# Shaping a nanobody against an SMI1/KNR4 family protein

The target is a bacterial SMI1/KNR4 family protein: MAYFDDLAPCSYFPAGQDSLLAVGWLEQGHLFTQGLVNEDVFEALVRLCVNPWQPVAFAGRHACALCRFSGGPGALVYRDMTVSFGGANVFIPGTERVFVAPTLVVHYIDAHGYAPPREFLDAVMGCPEMRSLAYLKALKARGLTAFR

The starting nanobody, numbered sequentially along its chain: QWQLVESGGGLVQAGGSLRLSCTASGRTIRGVGMGWYRQTAGNEREWVAYIYRLGSTDYADSVKGRFTISRDNAKNTVYLQMNSLKPEDTAVYYCAAAAGGIKSPGDLDELDSWGQGTPVTVSS

Structure prediction before any mutation:
Amino acid sequence: MAYFDDLAPCSYFPAGQDSLLAVGWLEQGHLFTQGLVNEDVFEALVRLCVNPWQPVAFAGRHACALCRFSGGPGALVYRDMTVSFGGANVFIPGTERVFVAPTLVVHYIDAHGYAPPREFLDAVMGCPEMRSLAYLKALKARGLTAFR
Amino acid sequence: QWQLVESGGGLVQAGGSLRLSCTASGRTIRGVGMGWYRQTAGNEREWVAYIYRLGSTDYADSVKGRFTISRDNAKNTVYLQMNSLKPEDTAVYYCAAAAGGIKSPGDLDELDSWGQGTPVTVSS
């Protein structure tokens, strides 16, 4: 899995997507902001990560480099929700740009104390229902079109 | 430091169920990572189940689908519901807490406090 500084342009996806800002693309040996995320915000983010819209399918499995010997869990279970950490990513419309995080971000928050940027957390709370028409329109309004 | 007290252990037939409790005193468990660990004679403690600060959970492969960890903040108590018990589950079960971040539940050095343990025997 690639590393990006938070809020850096995210070049993980095909060329031509200038609207993407990286959040939660962590790696061992790179510092990240620590803190406690509000429980309501965490639940909202988990809900968005359960079956996130994917513009491209990637094979493979994201492993947590911060979980030494194990590579971390393959999924997160929170209440009645399960988030798979395969190759999936969540796209969250921000004010002007779109944030993109691996679904592993929920594990980083809860297991490793990762505190995402405030503007990402605000965007999570304002995000329309995942995959809804309002959600897709919000992405398009910020310049994210289908990659294919 | 925390004081953690386990209860609910005992003797049970294979296929049976037990519910372990871990009640904390001296500090709230709200926002604190907590886990269950077990030890057989002559072996190191091994991780069984963990509940993270916000309430996500993780399990050792050997107990997935059979054991459930949960938390009741109002009672300051963490539970381990153990179903479909096997003789291999025989061990002393310990509750532990991590006030700081934890990189892996299996990294026992990151745990701040331990209970005294409650023995569980599963007969065949």

Every structure and binding verdict here is a prediction drawn from a computed model of the interface, not a measurement.

## Step 1: Leu54 to Ile

Q: The binder's Leu54, in CDR2, rests against target Phe42 and Asp110, and its backbone hydrogen-bonds to Asp110. What does isoleucine do here?

A: The calculation has no real preference, so the parent sequence stays. Ile54 keeps the bond and touches target Leu36, Val37, Glu39 and Phe42. Rearranging the same hydrocarbon bulk apparently adds little.

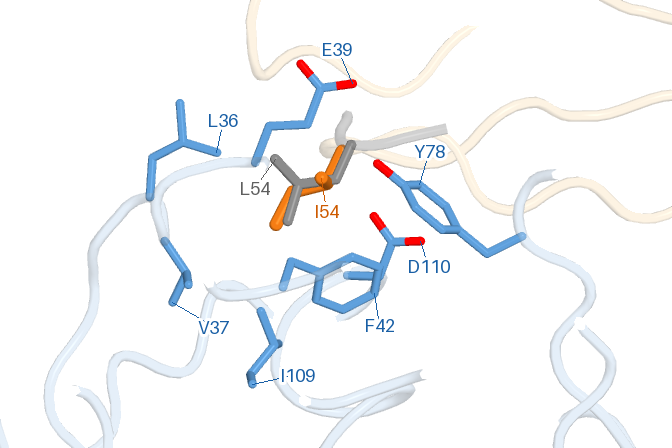
Leu54 (gray) to Ile (orange), with target residues including Leu36, Val37, Glu39 and Phe42 in blue. Each close-up shows one of several predicted models, with close polar atoms joined by dashes; the discussion ignores those that don't recur across predictions.

## Step 2: Gly55 to Lys

Q: The binder's Gly55 only grazes target Val77, Tyr78 and Asp110. How does lysine fare?

A: It is strongly disfavored by the calculation, and no reliable complex emerges. The loop may need glycine's flexibility, or may lack room for a long side chain.

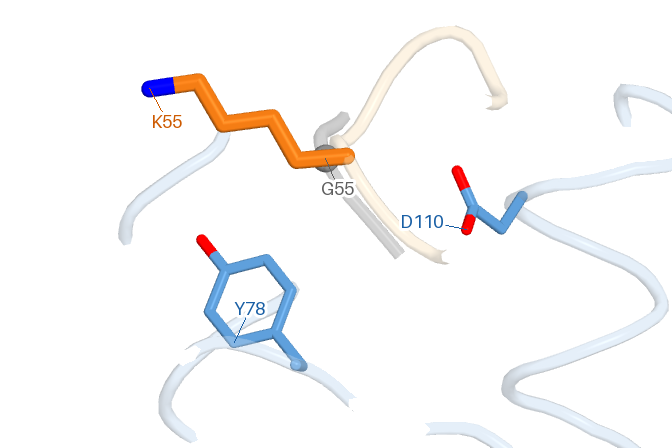
Gly55 to Lys, with target Tyr78 and Asp110.

## Step 3: Thr57 to Val

Q: Binder Thr57 shares a backbone-to-backbone hydrogen bond with target Val77. What if valine swaps its hydroxyl for a methyl group?

A: The replacement is neither favored nor disfavored, and is not kept. Nearby contacts shift, but the bond survives, probably because it involves no side-chain atoms.

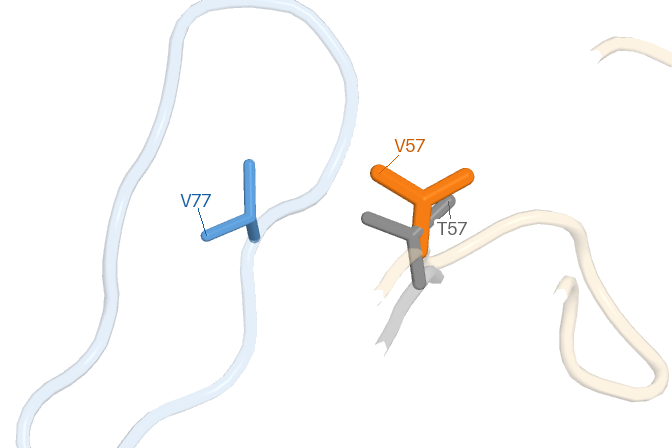
Thr57 to Val, beside target Val77.

## Step 4: Thr57 to Ile

Q: What about the larger isoleucine in place of binder Thr57, opposite target Val77?

A: Again the calculation is indifferent, and threonine stays. Ile57 retains the backbone bond and also leans on target Val77, so this extra nonpolar contact seems to matter little.

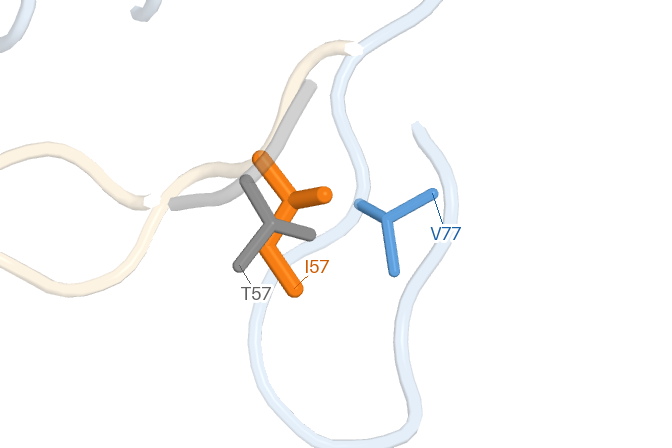
Thr57 to Ile, beside target Val77.

## Step 5: Leu54 to Tyr

Q: What happens when binder Leu54, lying against target Phe42 and Asp110, becomes tyrosine?

A: Tyrosine is favored by the calculation and enters the parent sequence. It keeps leucine's contacts, adds target Val37, Glu39 and Ile109, and hydrogen-bonds to the Val37 backbone. Binder Arg53 and Lys103 gain backbone bonds to target Asp110 and Arg68 respectively, while binder Ser56 loses its backbone bond to Asp110.

A ring tipped with a hydroxyl can cover a nonpolar patch and reach a polar backbone group, which may explain why tyrosine helps where isoleucine does not.

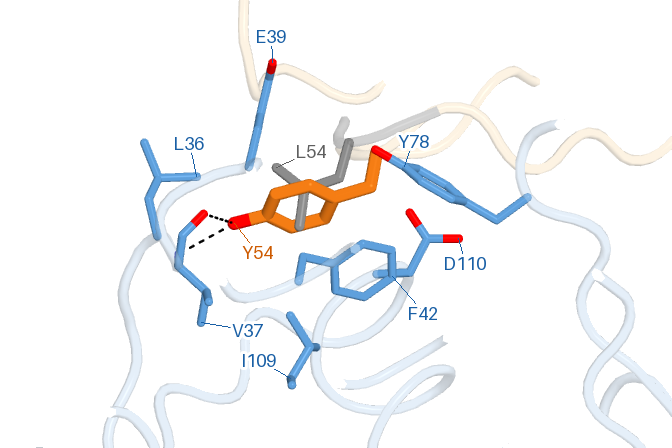
Leu54 to Tyr, with target Val37, Glu39, Phe42, Ile109 and Asp110.

## Step 6: Gly101 to Glu

Q: In the binder's CDR3, Gly101 brushes target Gln34, Ala111, His112 and Gly113. What does glutamate bring?

A: The calculation disfavors it. Glu101 contacts target His112, but neighboring binder Ile102 loses its backbone hydrogen bond to that histidine, and binder Arg53 loses its bond to the target Asp110 backbone. The added side chain may nudge the loops out of place.

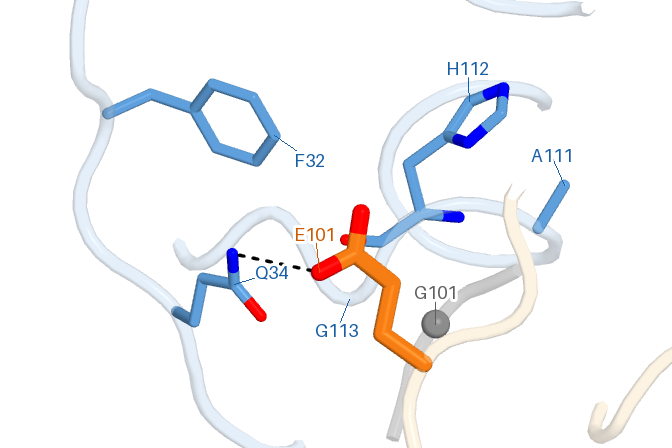
Gly101 to Glu, with target Gln34, Ala111, His112 and Gly113.

## Step 7: Ser56 to Phe

Q: Binder Ser56 touches target Leu76 and hydrogen-bonds to Asp110. How does phenylalanine compare?

A: It is heavily disfavored by the calculation, leaving no trustworthy binding arrangement to inspect. The ring is probably too bulky for this spot beside the target's aspartate.

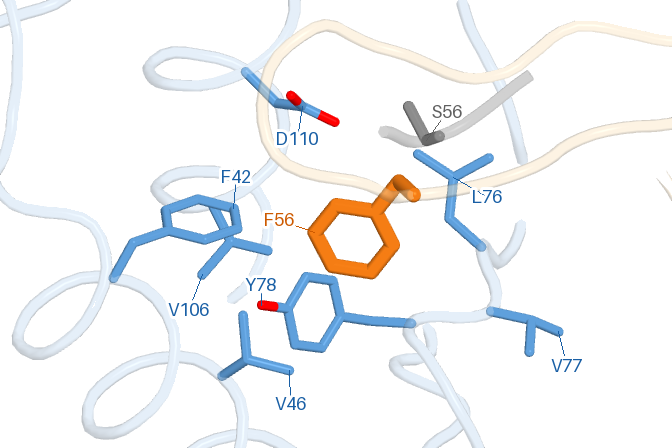
Ser56 to Phe, with target Phe42, Leu76, Tyr78 and Asp110.

## Step 8: Ser56 to Gly

Q: And if binder Ser56 becomes glycine, giving up the side chain next to target Leu76 and Asp110?

A: This replacement is favored by the calculation and joins Tyr54 in the parent sequence. The Leu76 contact goes, but Gly56 restores the backbone hydrogen bond to target Asp110 lost in step 5. Together with the phenylalanine result, this suggests that a small, flexible residue lets the loop settle around the carboxylate.

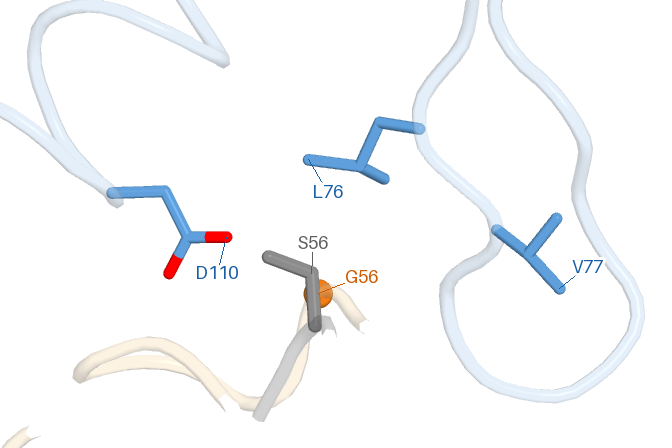
Ser56 to Gly, with target Leu76, Val77 and Asp110.

## Step 9: Ser104 to Val

Q: Binder Ser104 makes only glancing contact with target Arg68. What is the effect of valine?

A: Valine is disfavored by the calculation. It meets target Phe69, and the binder gains contacts with target Ser70 and Pro73. However, binder Ile102 loses its backbone bonds to target Ala111 and His112, and binder Tyr54 no longer presses against target Val37. The nanobody seems to shift toward one patch at the expense of a more useful one.

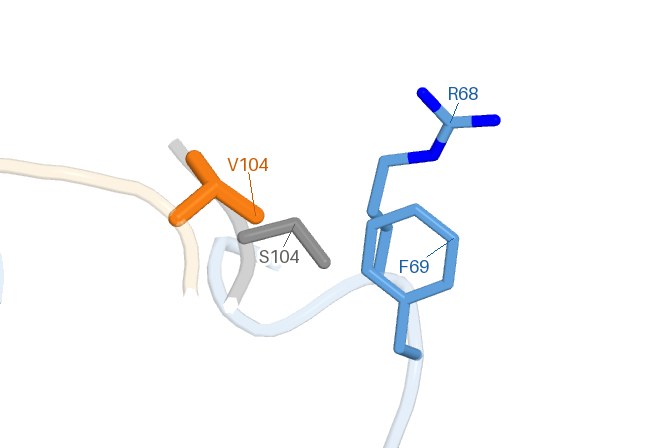
Ser104 to Val, with target Arg68 and Phe69 and the old binder overlaid on the new pose.

## Step 10: Asp107 to Trp

Q: Binder Asp107 forms a salt bridge with target Arg68. What happens with tryptophan there?

A: The calculation disfavors the replacement. Trp107 lies against Arg68, but the salt bridge is gone, as is binder Lys103's backbone bond to that arginine. An aromatic face appears to be a poor substitute for the opposite charge.

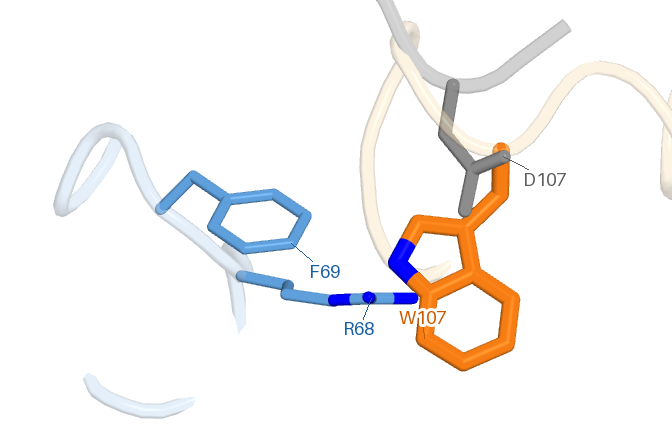
Asp107 to Trp, with target Arg68 and Phe69.

## Step 11: Arg53 to Lys

Q: Binder Arg53 touches target Leu36, while its backbone bonds to both the backbone and side chain of target Asp110. How does lysine, also positive, compare?

A: Lysine is disfavored by the calculation. It keeps only the bond to the Asp110 side chain. Preserving charge is apparently not enough to preserve the loop's fit.

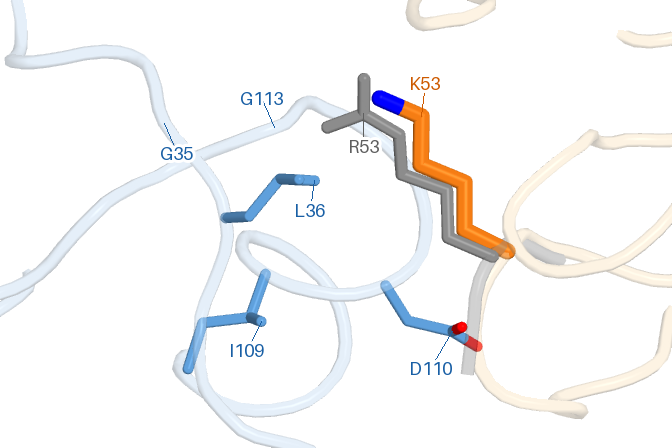
Arg53 to Lys, with target Leu36, Ile109 and Asp110.

## Step 12: Ile102 to Thr

Q: The backbone of binder Ile102 hydrogen-bonds to target Ala111 and His112. What does the smaller, more polar threonine do?

A: It is disfavored by the calculation. Thr102 hardly reaches either residue, and binder Lys103 loses its backbone bond to target Arg68. Isoleucine's side chain may brace CDR3 so that its backbone lines up with the target.

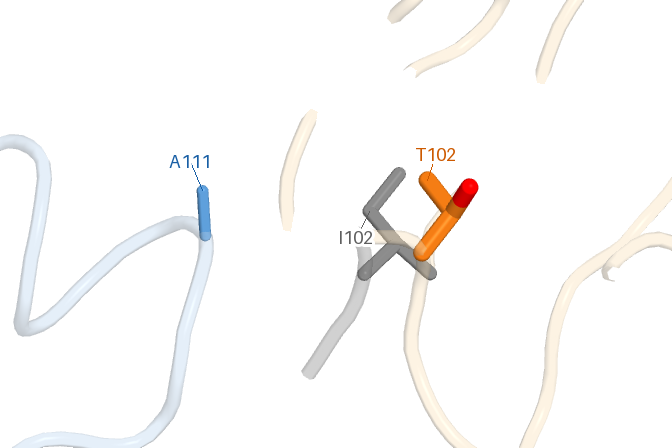
Ile102 to Thr, beside target Ala111.

## Step 13: Tyr52 to Trp

Q: Binder Tyr52 sits against target Asp110 and Ala111. What comes of enlarging the ring to tryptophan?

A: The calculation strongly disfavors it and cannot place the binder with confidence. The wider ring plausibly crowds the region around target Asp110.

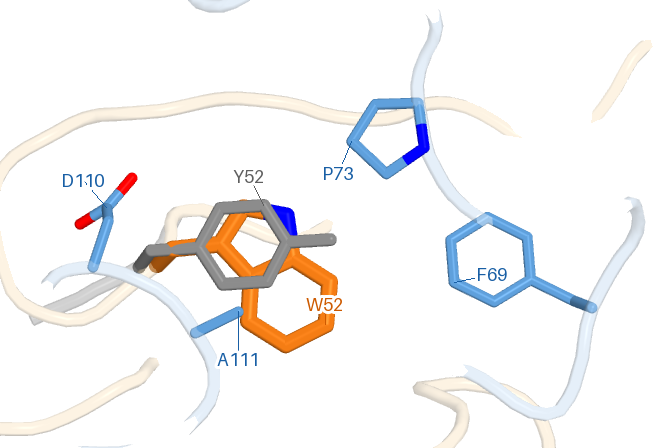
Tyr52 to Trp, with target Phe69, Pro73, Asp110 and Ala111.

## Step 14: Tyr52 to Leu

Q: What if the smaller leucine replaces binder Tyr52 against target Asp110 and Ala111?

A: Leucine too is sharply disfavored by the calculation, with no dependable model of the complex. The position seems to need something more specific than nonpolar bulk, perhaps tyrosine's shape or polar tip.

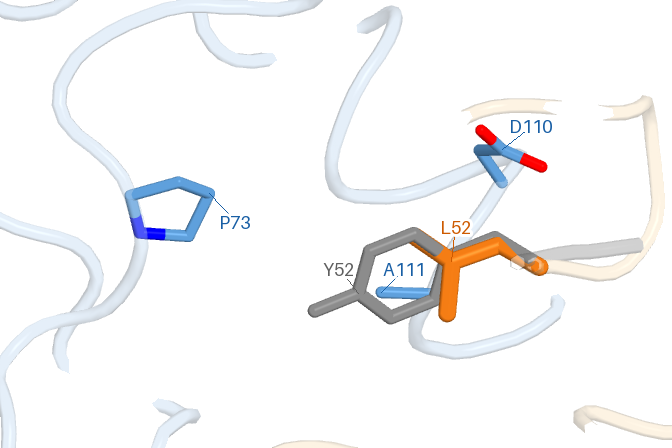
Tyr52 to Leu, with target Pro73, Asp110 and Ala111.

## Step 15: Asp58 to Asn

Q: Binder Asp58 just skims target Pro73. How does its neutral counterpart, asparagine, fare?

A: It is disfavored by the calculation by a wide margin. Asn58 settles against Pro73, while over in CDR3, binder Ile102 loses its backbone bonds to target Ala111 and His112. The local contacts do not explain so large an effect.

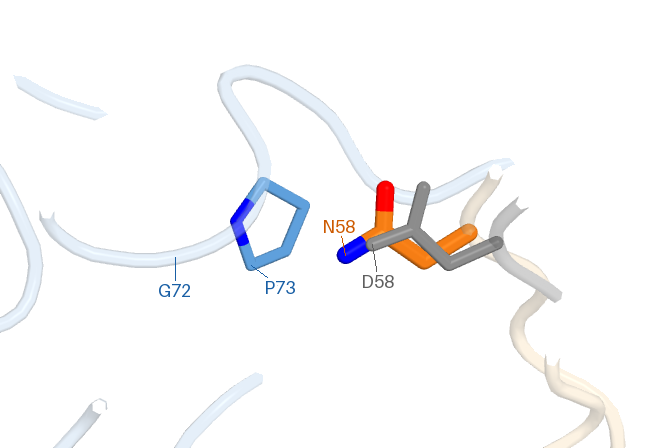
Asp58 to Asn, with target Gly72 and Pro73.

## Step 16: Ile102 to Leu

Q: Binder Ile102 holds target Ala111 and His112 through its backbone. What happens with its isomer, leucine?

A: The calculation disfavors leucine. Leu102 touches His112 but loses those hydrogen bonds, and binder Lys103 loses its bond to target Arg68. Threonine keeps isoleucine's branch near the backbone and leucine keeps its size and greasiness, so the loop may need these features together.

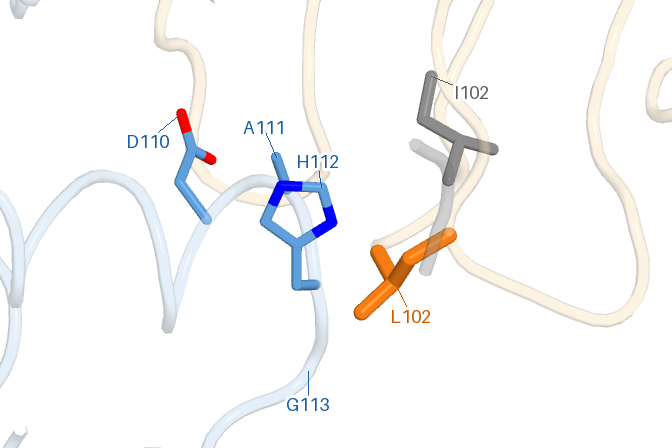
Ile102 to Leu, with target Asp110, Ala111, His112 and Gly113.

## Step 17: Arg53 to Leu

Q: What does uncharged leucine do in place of binder Arg53, which contacts target Leu36 and bonds through its backbone to Asp110?

A: Favored by the calculation, it becomes part of the parent sequence. Leu53 gives up Leu36 but keeps the backbone bonds and nestles against Asp110. The gain comes even though binder Lys103 now lies near the like-charged target Arg68. Set beside lysine's result, this suggests that a snug fit with intact backbone bonds matters more here than positive charge.

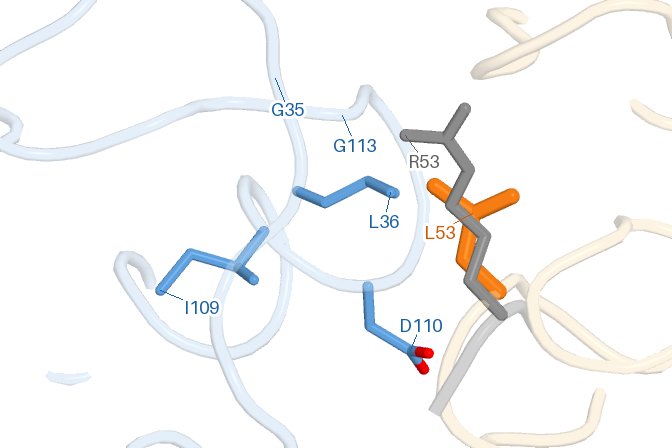
Arg53 to Leu, with target Leu36, Ile109 and Asp110.

## Step 18: Tyr52 to Gln

Q: How does polar, flexible glutamine compare with binder Tyr52 against target Asp110 and Ala111?

A: Glutamine is disfavored by the calculation, so tyrosine stays. Gln52 touches the same residues, and binder Lys103 gains contact with target His112, but CDR3 loses its backbone bonds to target Ala111, His112 and Arg68. Tyrosine's particular shape may help support the neighboring loop.

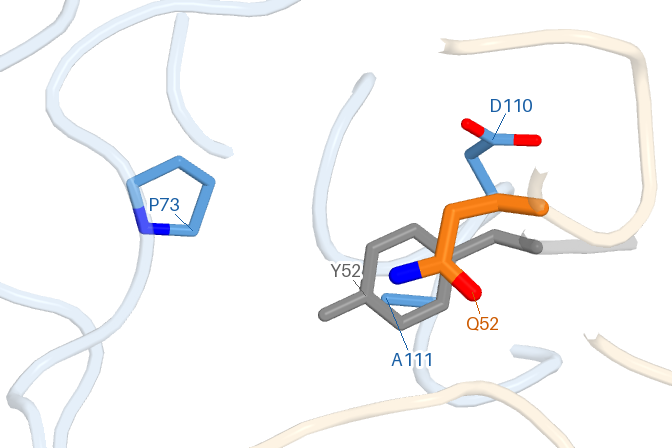
Tyr52 to Gln, with target Pro73, Asp110 and Ala111.

## The resulting design

The best design comes from step 17 and carries Arg53 to Leu, Leu54 to Tyr and Ser56 to Gly. It is strongly favored by the calculation over the start, and its interface is predicted with confidence.

Its sequence: QWQLVESGGGLVQAGGSLRLSCTASGRTIRGVGMGWYRQTAGNEREWVAYIYLYGGTDYADSVKGRFTISRDNAKNTVYLQMNSLKPEDTAVYYCAAAAGGIKSPGDLDELDSWGQGTPVTVSS

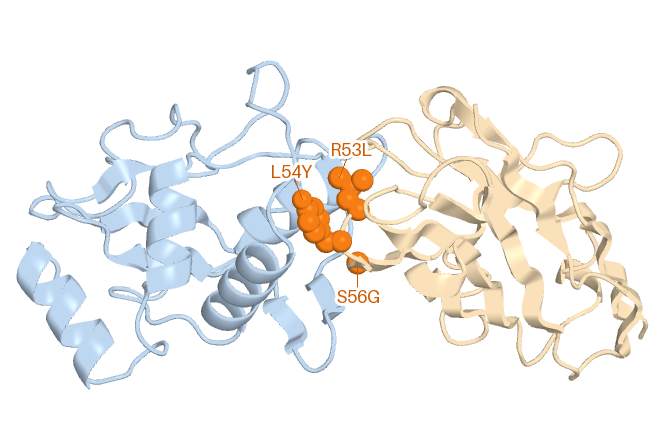
The final complex, with the target pale blue, the binder pale orange and the side chains that differ from the start as orange spheres.

## What this target wants from a binder

The predictions favor a CDR2 that wraps target Asp110 in backbone hydrogen bonds from binder positions 53 to 56. Among the residues tried, that means leucine at 53 and glycine at 55 and 56. Tyrosine is preferred at binder position 52, against target Asp110 and Ala111, and at 54, where it covers target Val37, Phe42 and Ile109 and bonds to the Val37 backbone. Binder position 57 accepts threonine, valine or isoleucine.

In CDR3, the predictions favor keeping Gly101, Ile102 and Ser104, which appear to align the binder's backbone with target Ala111, His112 and Arg68. Binder Asp107 supplies a salt bridge to target Arg68. Binder Arg30 pairs with target Glu39 in the final model, although no step tests it.

The models argue against bulky side chains at binder positions 55 and 56, removing the acids at 58 and 107, and gaining side-chain contact at the cost of the CDR3 backbone bonds.